User: The target is the DUF7344 domain-containing protein from Natronorubrum halophilum.

Target sequence: MSVESMNMTTLDLSLDSMYGILSEPRRRYVLYYFLDNDHANIEELSLQIVAWERHVSVDGVSEEQTQRLTSSLIHTHIPLLADHGLVDYDSRTGDIIIADGFADIRVTANRARSIEEGEVELTGSS

Starting minibinder: SESEESEEEEEEEELERAVERLYERFREEQEERGMSPKEVKLNEQLLEVLIEQERERLRRRRRQ

Predicted starting complex, target first:
């Protein structure tokens, strides 16, 4: 009982950790991507996130915007997600895959996506 | 029984402490990041859902 569960196969993220992960919009978009995909290259992920942020198709996203987001993701957001066991990142290839801990946040990430979509609905109906 | 009641009380206290920490963190982030009103509103909704989700989880366990 002196040690909290450190079991990497059955992670139970604390409320504090979940909020910390979900409070940042770019981390939310990473999680949303992986609700529907189990793999991404960092450039593909960045392209899609910029498209979501700007409310355009990926065809409307510039390489400069993608490169800026890529830098932010690999230096800040991906390392944080990896530290929580949610993804694995291979810096040599730029490949990202879902890790075992993602199951622990999947339901909450789905709820967060629903809230964000409902937020648009709420602001439009008032 | 006293044992079941004590466990429920302990869980409730832990949840309340976690809720307090979440609100403190939320206020700190507003000051540090300079969040827009839209970001504040969304993060409040996320925080409320996380808390409700945890309360519902505890209620489910108590019913079983």

Expert: Every structure and binding change here is a computational prediction, not a measurement.

User: Binder Leu50, on helix 2, rests against target Met18, Tyr19, Leu22 and Thr108. Does binding get worse or better with Leu50→Lys?

Expert: Far worse, by prediction. The variant cannot be placed reliably on the target, probably because lysine brings a charge into a largely nonpolar patch. The starting design remains the incumbent, the best so far and the basis for the next swap.

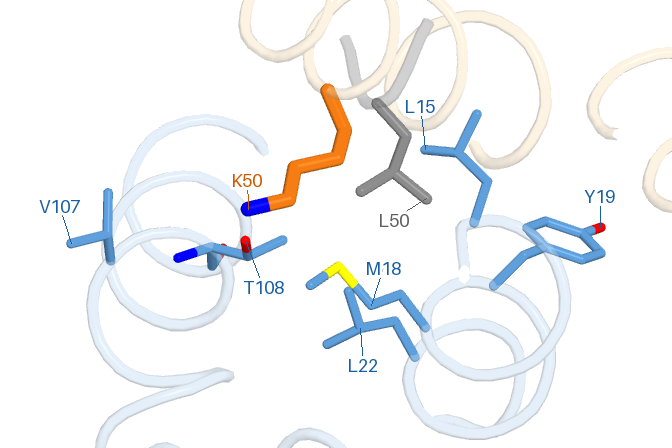
Leu50→Lys overlaid on the earlier pose, with the old side chain gray, the new one orange and target residues, including Met18, Tyr19 and Leu22, blue. Dashes in these pictures mark polar contacts in a single prediction; the description keeps to bonds found in a majority of the models.

User: Binder Leu46, a helical turn away, contacts target Leu22, Arg28 and Ala112. Is the effect of Leu46→Arg on affinity positive, negative or null?

Expert: Strongly negative in the prediction, and no dependable bound arrangement emerges. Arginine likely suffers from being partly buried beside the equally positive target Arg28.

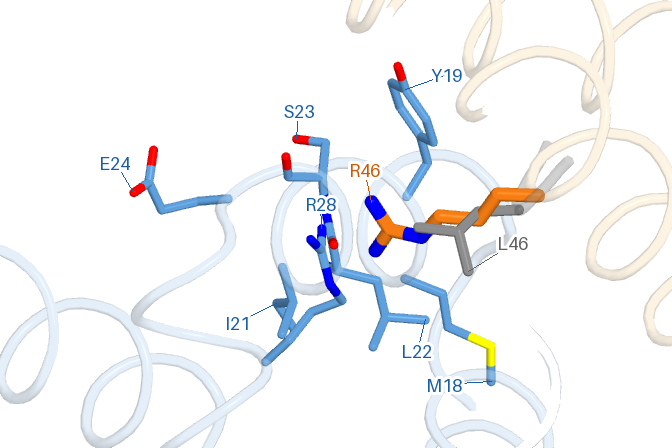
Leu46→Arg overlaid on the earlier pose, near target Tyr19, Leu22 and Arg28.

User: On helix 1, binder Leu22 lies against target Leu15 and Tyr19. Assess whether Leu22→Trp damages binding.

Expert: It does; predicted binding suffers badly, and the binder's placement becomes uncertain. Tryptophan is also hydrophobic, so its bulk is the likely problem.

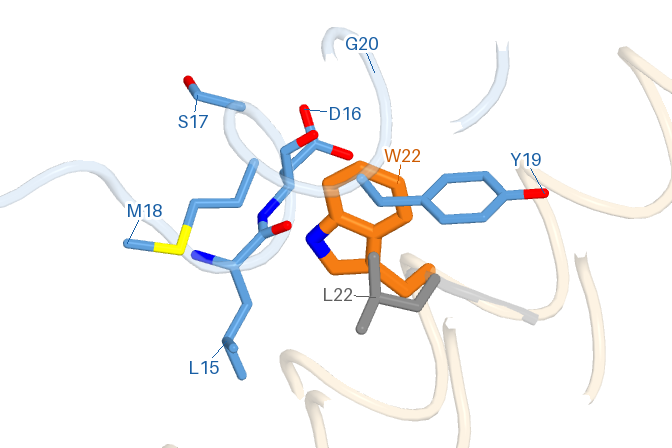
Binder Leu22→Trp overlaid on the earlier pose, near target Leu15 and Tyr19.

User: Binder Glu56, on helix 2, has no lasting contact with the target. Is binding enhanced by Glu56→Gln?

Expert: No, it is predicted to be essentially unaltered. Glutamine doesn't engage the target either, so this charge seems to matter little.

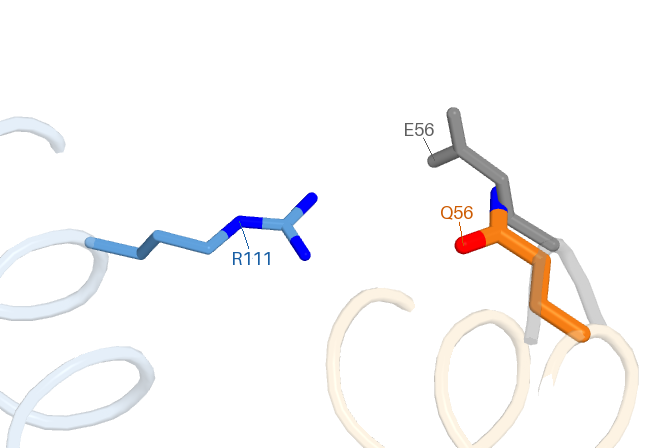
Glu56→Gln, with target Arg111.

User: Binder Arg25, on helix 1, touches target Tyr19 and Asp16, forming a salt bridge with the aspartate and a hydrogen bond to its backbone. Does Arg25→Gln make binding worse or better?

Expert: Most likely neither, as modelled. Glutamine keeps target Tyr19 but loses Asp16. Binder Arg21 takes over the salt bridge and binder Glu29 settles against target Tyr19, which may compensate. A tie leaves the incumbent in place.

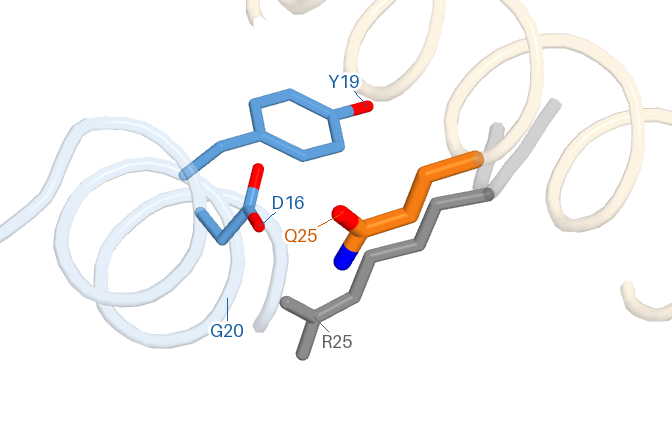
Arg25→Gln, with target Asp16, Tyr19 and Gly20.

User: Binder Val49, on helix 2, leans on target Arg111. Is the effect of Val49→Trp positive, negative or null?

Expert: About null for computed affinity. Tryptophan reaches target Val107 and Thr108 as well as Arg111. There appears to be room for a large ring, but the wider contact brings no clear gain.

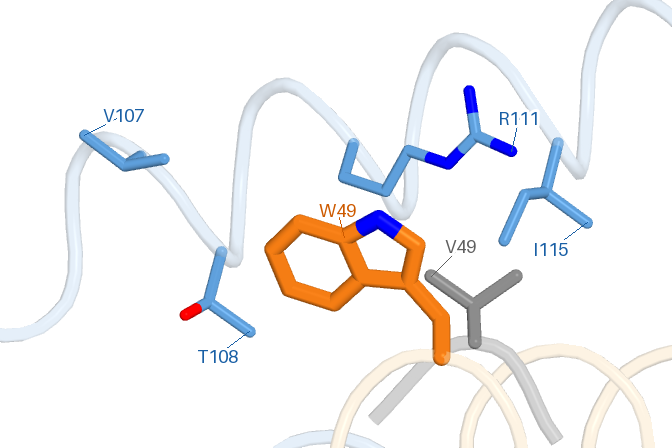
Val49→Trp, with target Val107, Thr108 and Arg111.

User: Assess whether Leu46→Ser damages binding, given that this binder leucine meets target Leu22, Arg28 and Ala112.

Expert: It does; predicted binding falls sharply, with no trustworthy complex to inspect. Small, polar serine fails as long, charged arginine does, suggesting that the site needs nonpolar bulk.

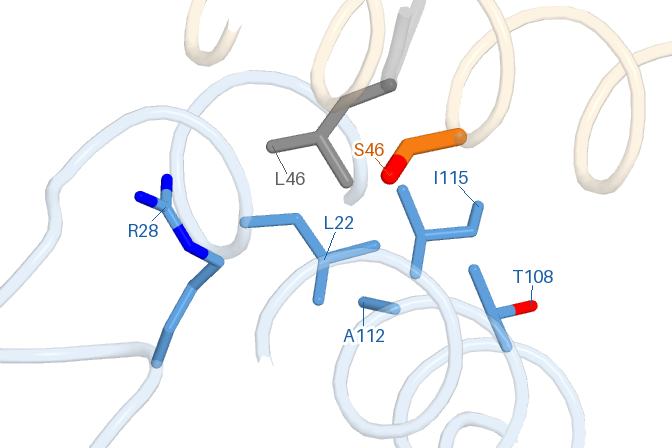
Leu46→Ser, with target Leu22, Arg28 and Ala112.

User: Is binding enhanced by Leu50→Gly, which removes the binder side chain touching target Met18, Tyr19, Leu22 and Thr108?

Expert: No, modelled binding is diminished. Glycine only grazes target Leu15, Met18 and Thr108, and binder Arg25 loses its packing against target Asp16. The swap probably leaves the nonpolar patch unfilled, and glycine may also loosen the helix.

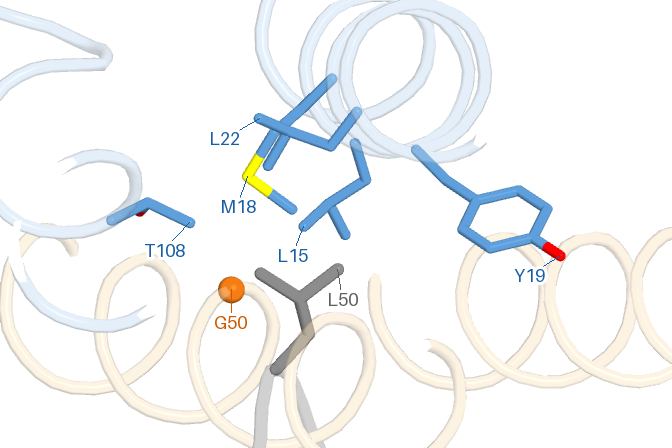
Leu50→Gly, with target Met18, Tyr19, Leu22 and Thr108.

User: The binder's Leu15, on helix 1, just brushes the target's Leu15. Does binding get worse or better with Leu15→Pro in the binder?

Expert: Worse, the prediction says. Proline holds no contact with the target, although binder Arg57 gains a hydrogen bond to the backbone of target Leu13. Since so little contact is lost, proline's tendency to disrupt helices is the likelier cause.

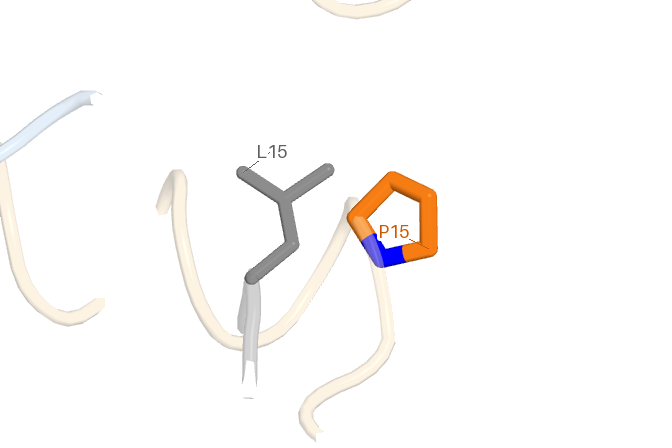
Binder Leu15→Pro, with the earlier binder superimposed on the new pose.

User: Binder Arg33, on helix 1, hydrogen-bonds to the backbone of target Ser23. Is the effect of Arg33→Ala positive, negative or null?

Expert: Null, or nearly so, for predicted affinity. Alanine falls short of the target, so that hydrogen bond looks dispensable.

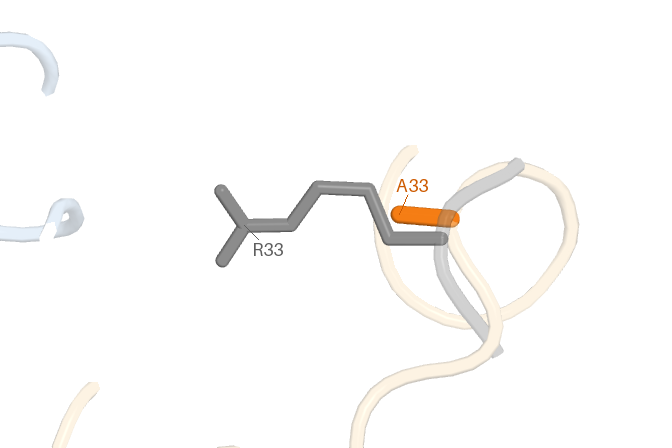
Arg33→Ala, with the earlier binder superimposed on the new pose.

User: Assess whether Glu56→Ile damages binding at that binder position with no persistent target contact.

Expert: It doesn't; computed binding is stable. Isoleucine, like glutamine, finds no steady partner, consistent with a position outside the interface.

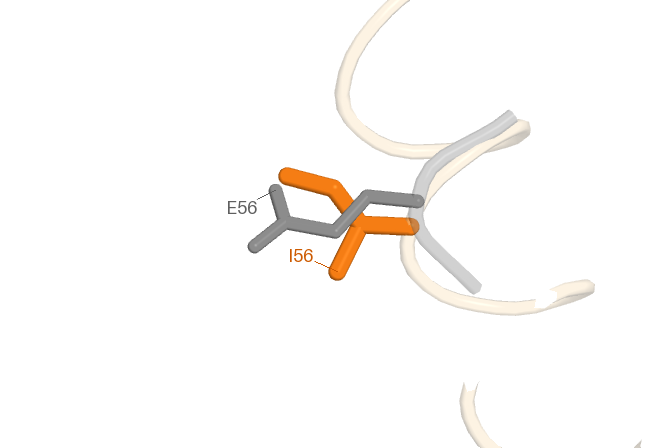
Glu56→Ile, with the earlier binder superimposed on the new pose.

User: Binder Glu29, on helix 1, makes only glancing contact with target Tyr19 and Ser23. Is binding enhanced by Glu29→Gln?

Expert: Yes, predicted binding is enhanced. Glutamine hydrogen-bonds to both residues and lies against the tyrosine. Its amide can donate hydrogen bonds as well as accept them, and probably costs less to withdraw from water than a charged carboxylate. This variant becomes the incumbent.

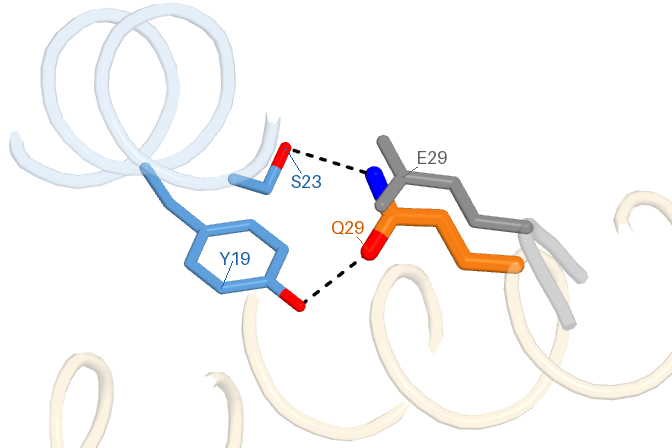
Glu29→Gln, with target Tyr19 and Ser23.

User: Binder Ala18, on helix 1, scarcely reaches target Leu15. Against the new incumbent, is Ala18→Val worse or better?

Expert: Most likely neither, in modelled binding. Valine sits more firmly against target Leu15, while binder Arg25 loses packing against target Asp16. The changes may cancel, and alanine stays.

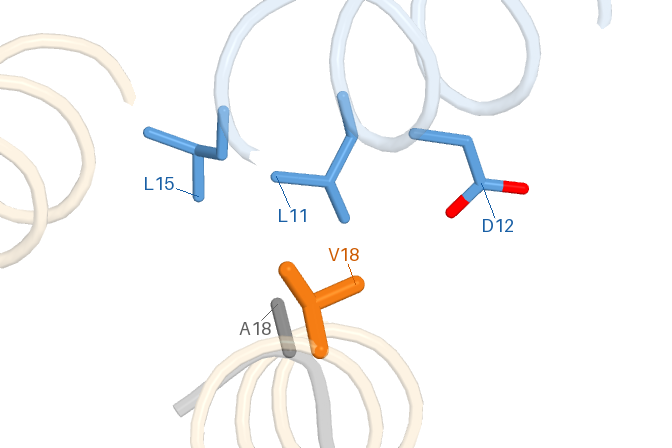
Ala18→Val, with target Leu11, Asp12 and Leu15.

User: Binder Lys38, on helix 2, lightly touches target Glu119. Is the effect of Lys38→Leu positive, negative or null?

Expert: Negative for expected affinity. Leucine makes no stable target contact. Losing a loose attraction between opposite charges could matter, but the contacts alone don't explain the drop.

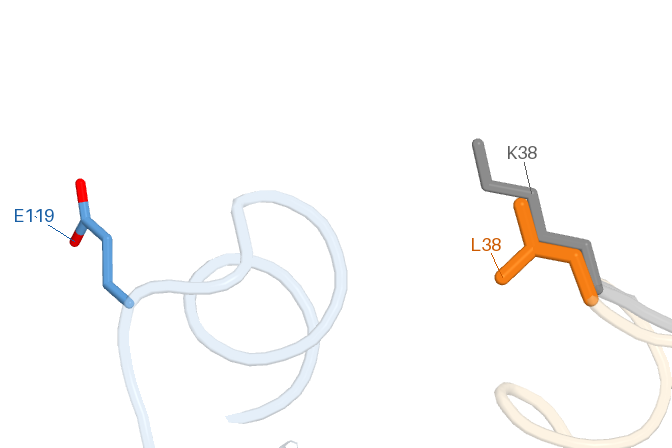
Lys38→Leu, with target Glu119.

User: Binder Leu42, on helix 2, sits against target Ile115 and Glu116. Assess whether Leu42→Phe damages binding.

Expert: It doesn't; predicted binding improves. Phenylalanine keeps those partners and adds target Arg28 and Ala112, while binder Leu46 trades target Ala112 for Tyr19 and Ser23. The ring seems to fill space that leucine leaves open. The incumbent now carries both Gln29 and Phe42.

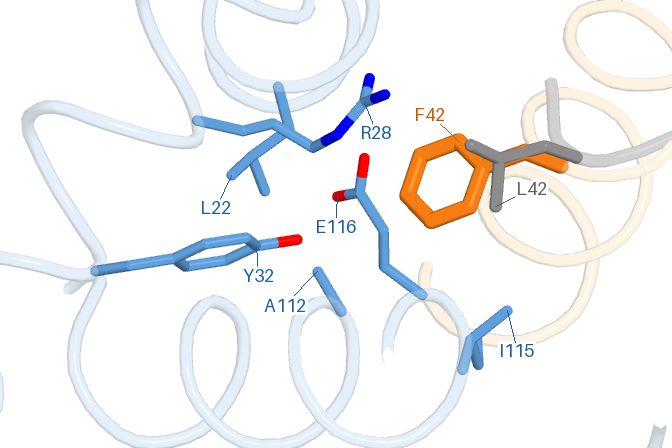
Leu42→Phe, with target Arg28, Ala112, Ile115 and Glu116.

User: Binder Leu46 now meets target Tyr19, Leu22 and Ser23. Is binding enhanced by Leu46→Met?

Expert: No, it is predicted to diminish. Methionine contacts target Leu22 and Ala112 but gives up Tyr19 and Ser23, and binder Asn43 loses its hydrogen bond to target Tyr19. Being nonpolar is apparently not enough; leucine's branched shape may fit better.

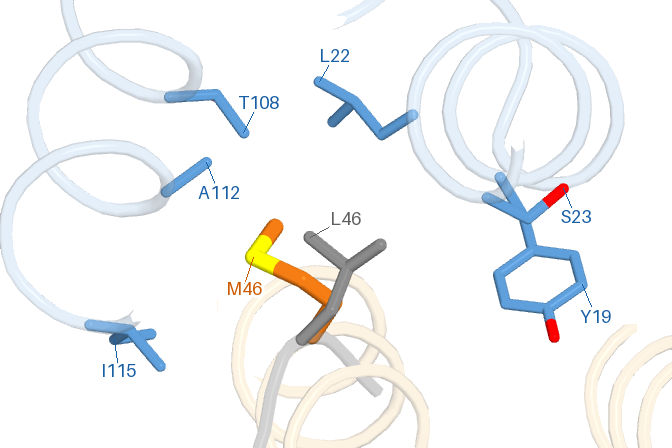
Leu46→Met, with target Tyr19, Leu22, Ser23 and Ala112.

User: In the incumbent, binder Arg33 bonds to the backbone of target Ser23 and forms a salt bridge with target Glu24. Does Arg33→Gln make binding worse or better?

Expert: Neither, as far as the prediction shows. Glutamine has no steady hold on the target, and the hydrogen bond from binder Asn43 to target Tyr19 goes too. As in the alanine trial, arginine's links seem expendable, perhaps because water readily replaces them.

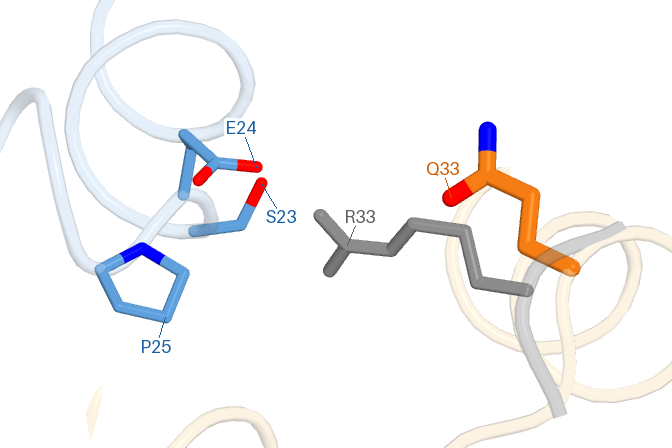
Arg33→Gln, with target Ser23, Glu24 and Pro25.

User: Binder Leu47, on helix 2, presses against target Tyr19. Is the effect of Leu47→Asp positive, negative or null?

Expert: Strongly negative for computed affinity. Aspartate hardly reaches the tyrosine, and binder Asn43, Leu46 and Gln53 lose packing against target Tyr19, Ser23 and Arg111, respectively. A short, charged side chain probably uncovers the ring and unsettles the helix's fit.

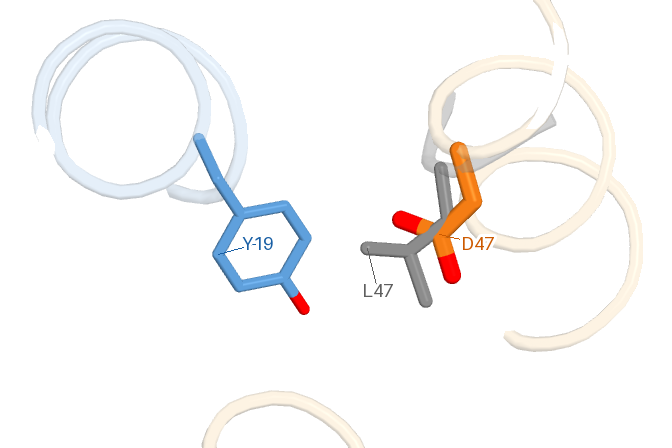
Leu47→Asp, with target Tyr19.

User: Assess whether Ala18→Phe damages binding where the binder's alanine just skims target Leu15.

Expert: It does; modelled binding suffers. Phenylalanine rests on target Leu15, but binder Leu22 loses that contact. Binder Arg33 also loses its salt bridge to target Glu24, and binder Asn43 its hydrogen bond to target Tyr19. Since valine is tolerated, the larger ring may be nudging the binder out of position.

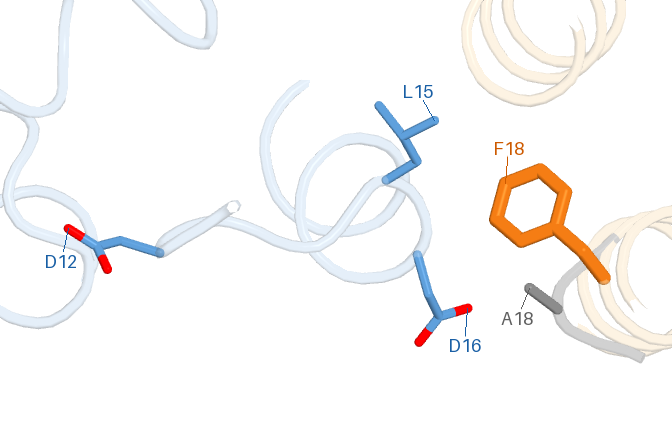
Ala18→Phe, with target Asp12, Leu15 and Asp16.

User: Which design is best overall?

Expert: The one carrying Glu29→Gln and Leu42→Phe. It is predicted to bind far better than the start, with a confidently modelled interface.

Its sequence: SESEESEEEEEEEELERAVERLYERFREQQEERGMSPKEVKFNEQLLEVLIEQERERLRRRRRQ

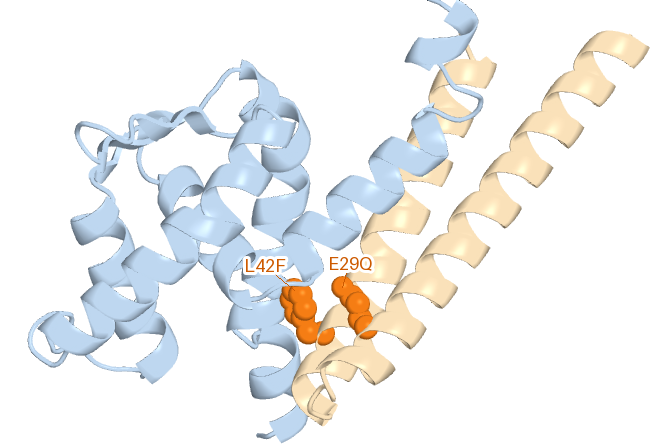
The whole final complex, target pale blue and binder pale orange, with binder Gln29 and Phe42 as orange spheres.

User: What does this target want from a binder?

Expert: The predictions favor a well-fitted nonpolar face over target Leu15, Met18, Tyr19 and Leu22, supplied by leucines at binder positions 22, 46, 47 and 50. Around that core, they favor a neutral amide at 29, hydrogen-bonding to target Tyr19 and Ser23, and an aromatic ring at 42, against target Arg28, Ala112, Ile115 and Glu116. Binder position 18 is best kept small, and 38 does better with lysine than leucine. Positions 25, 33, 49 and 56 tolerate the swaps tried without clear benefit.

The predictions argue against charged or very small residues in the leucine core, methionine at 46, bulky rings at 18 or 22, and proline at 15 in the binder's first helix.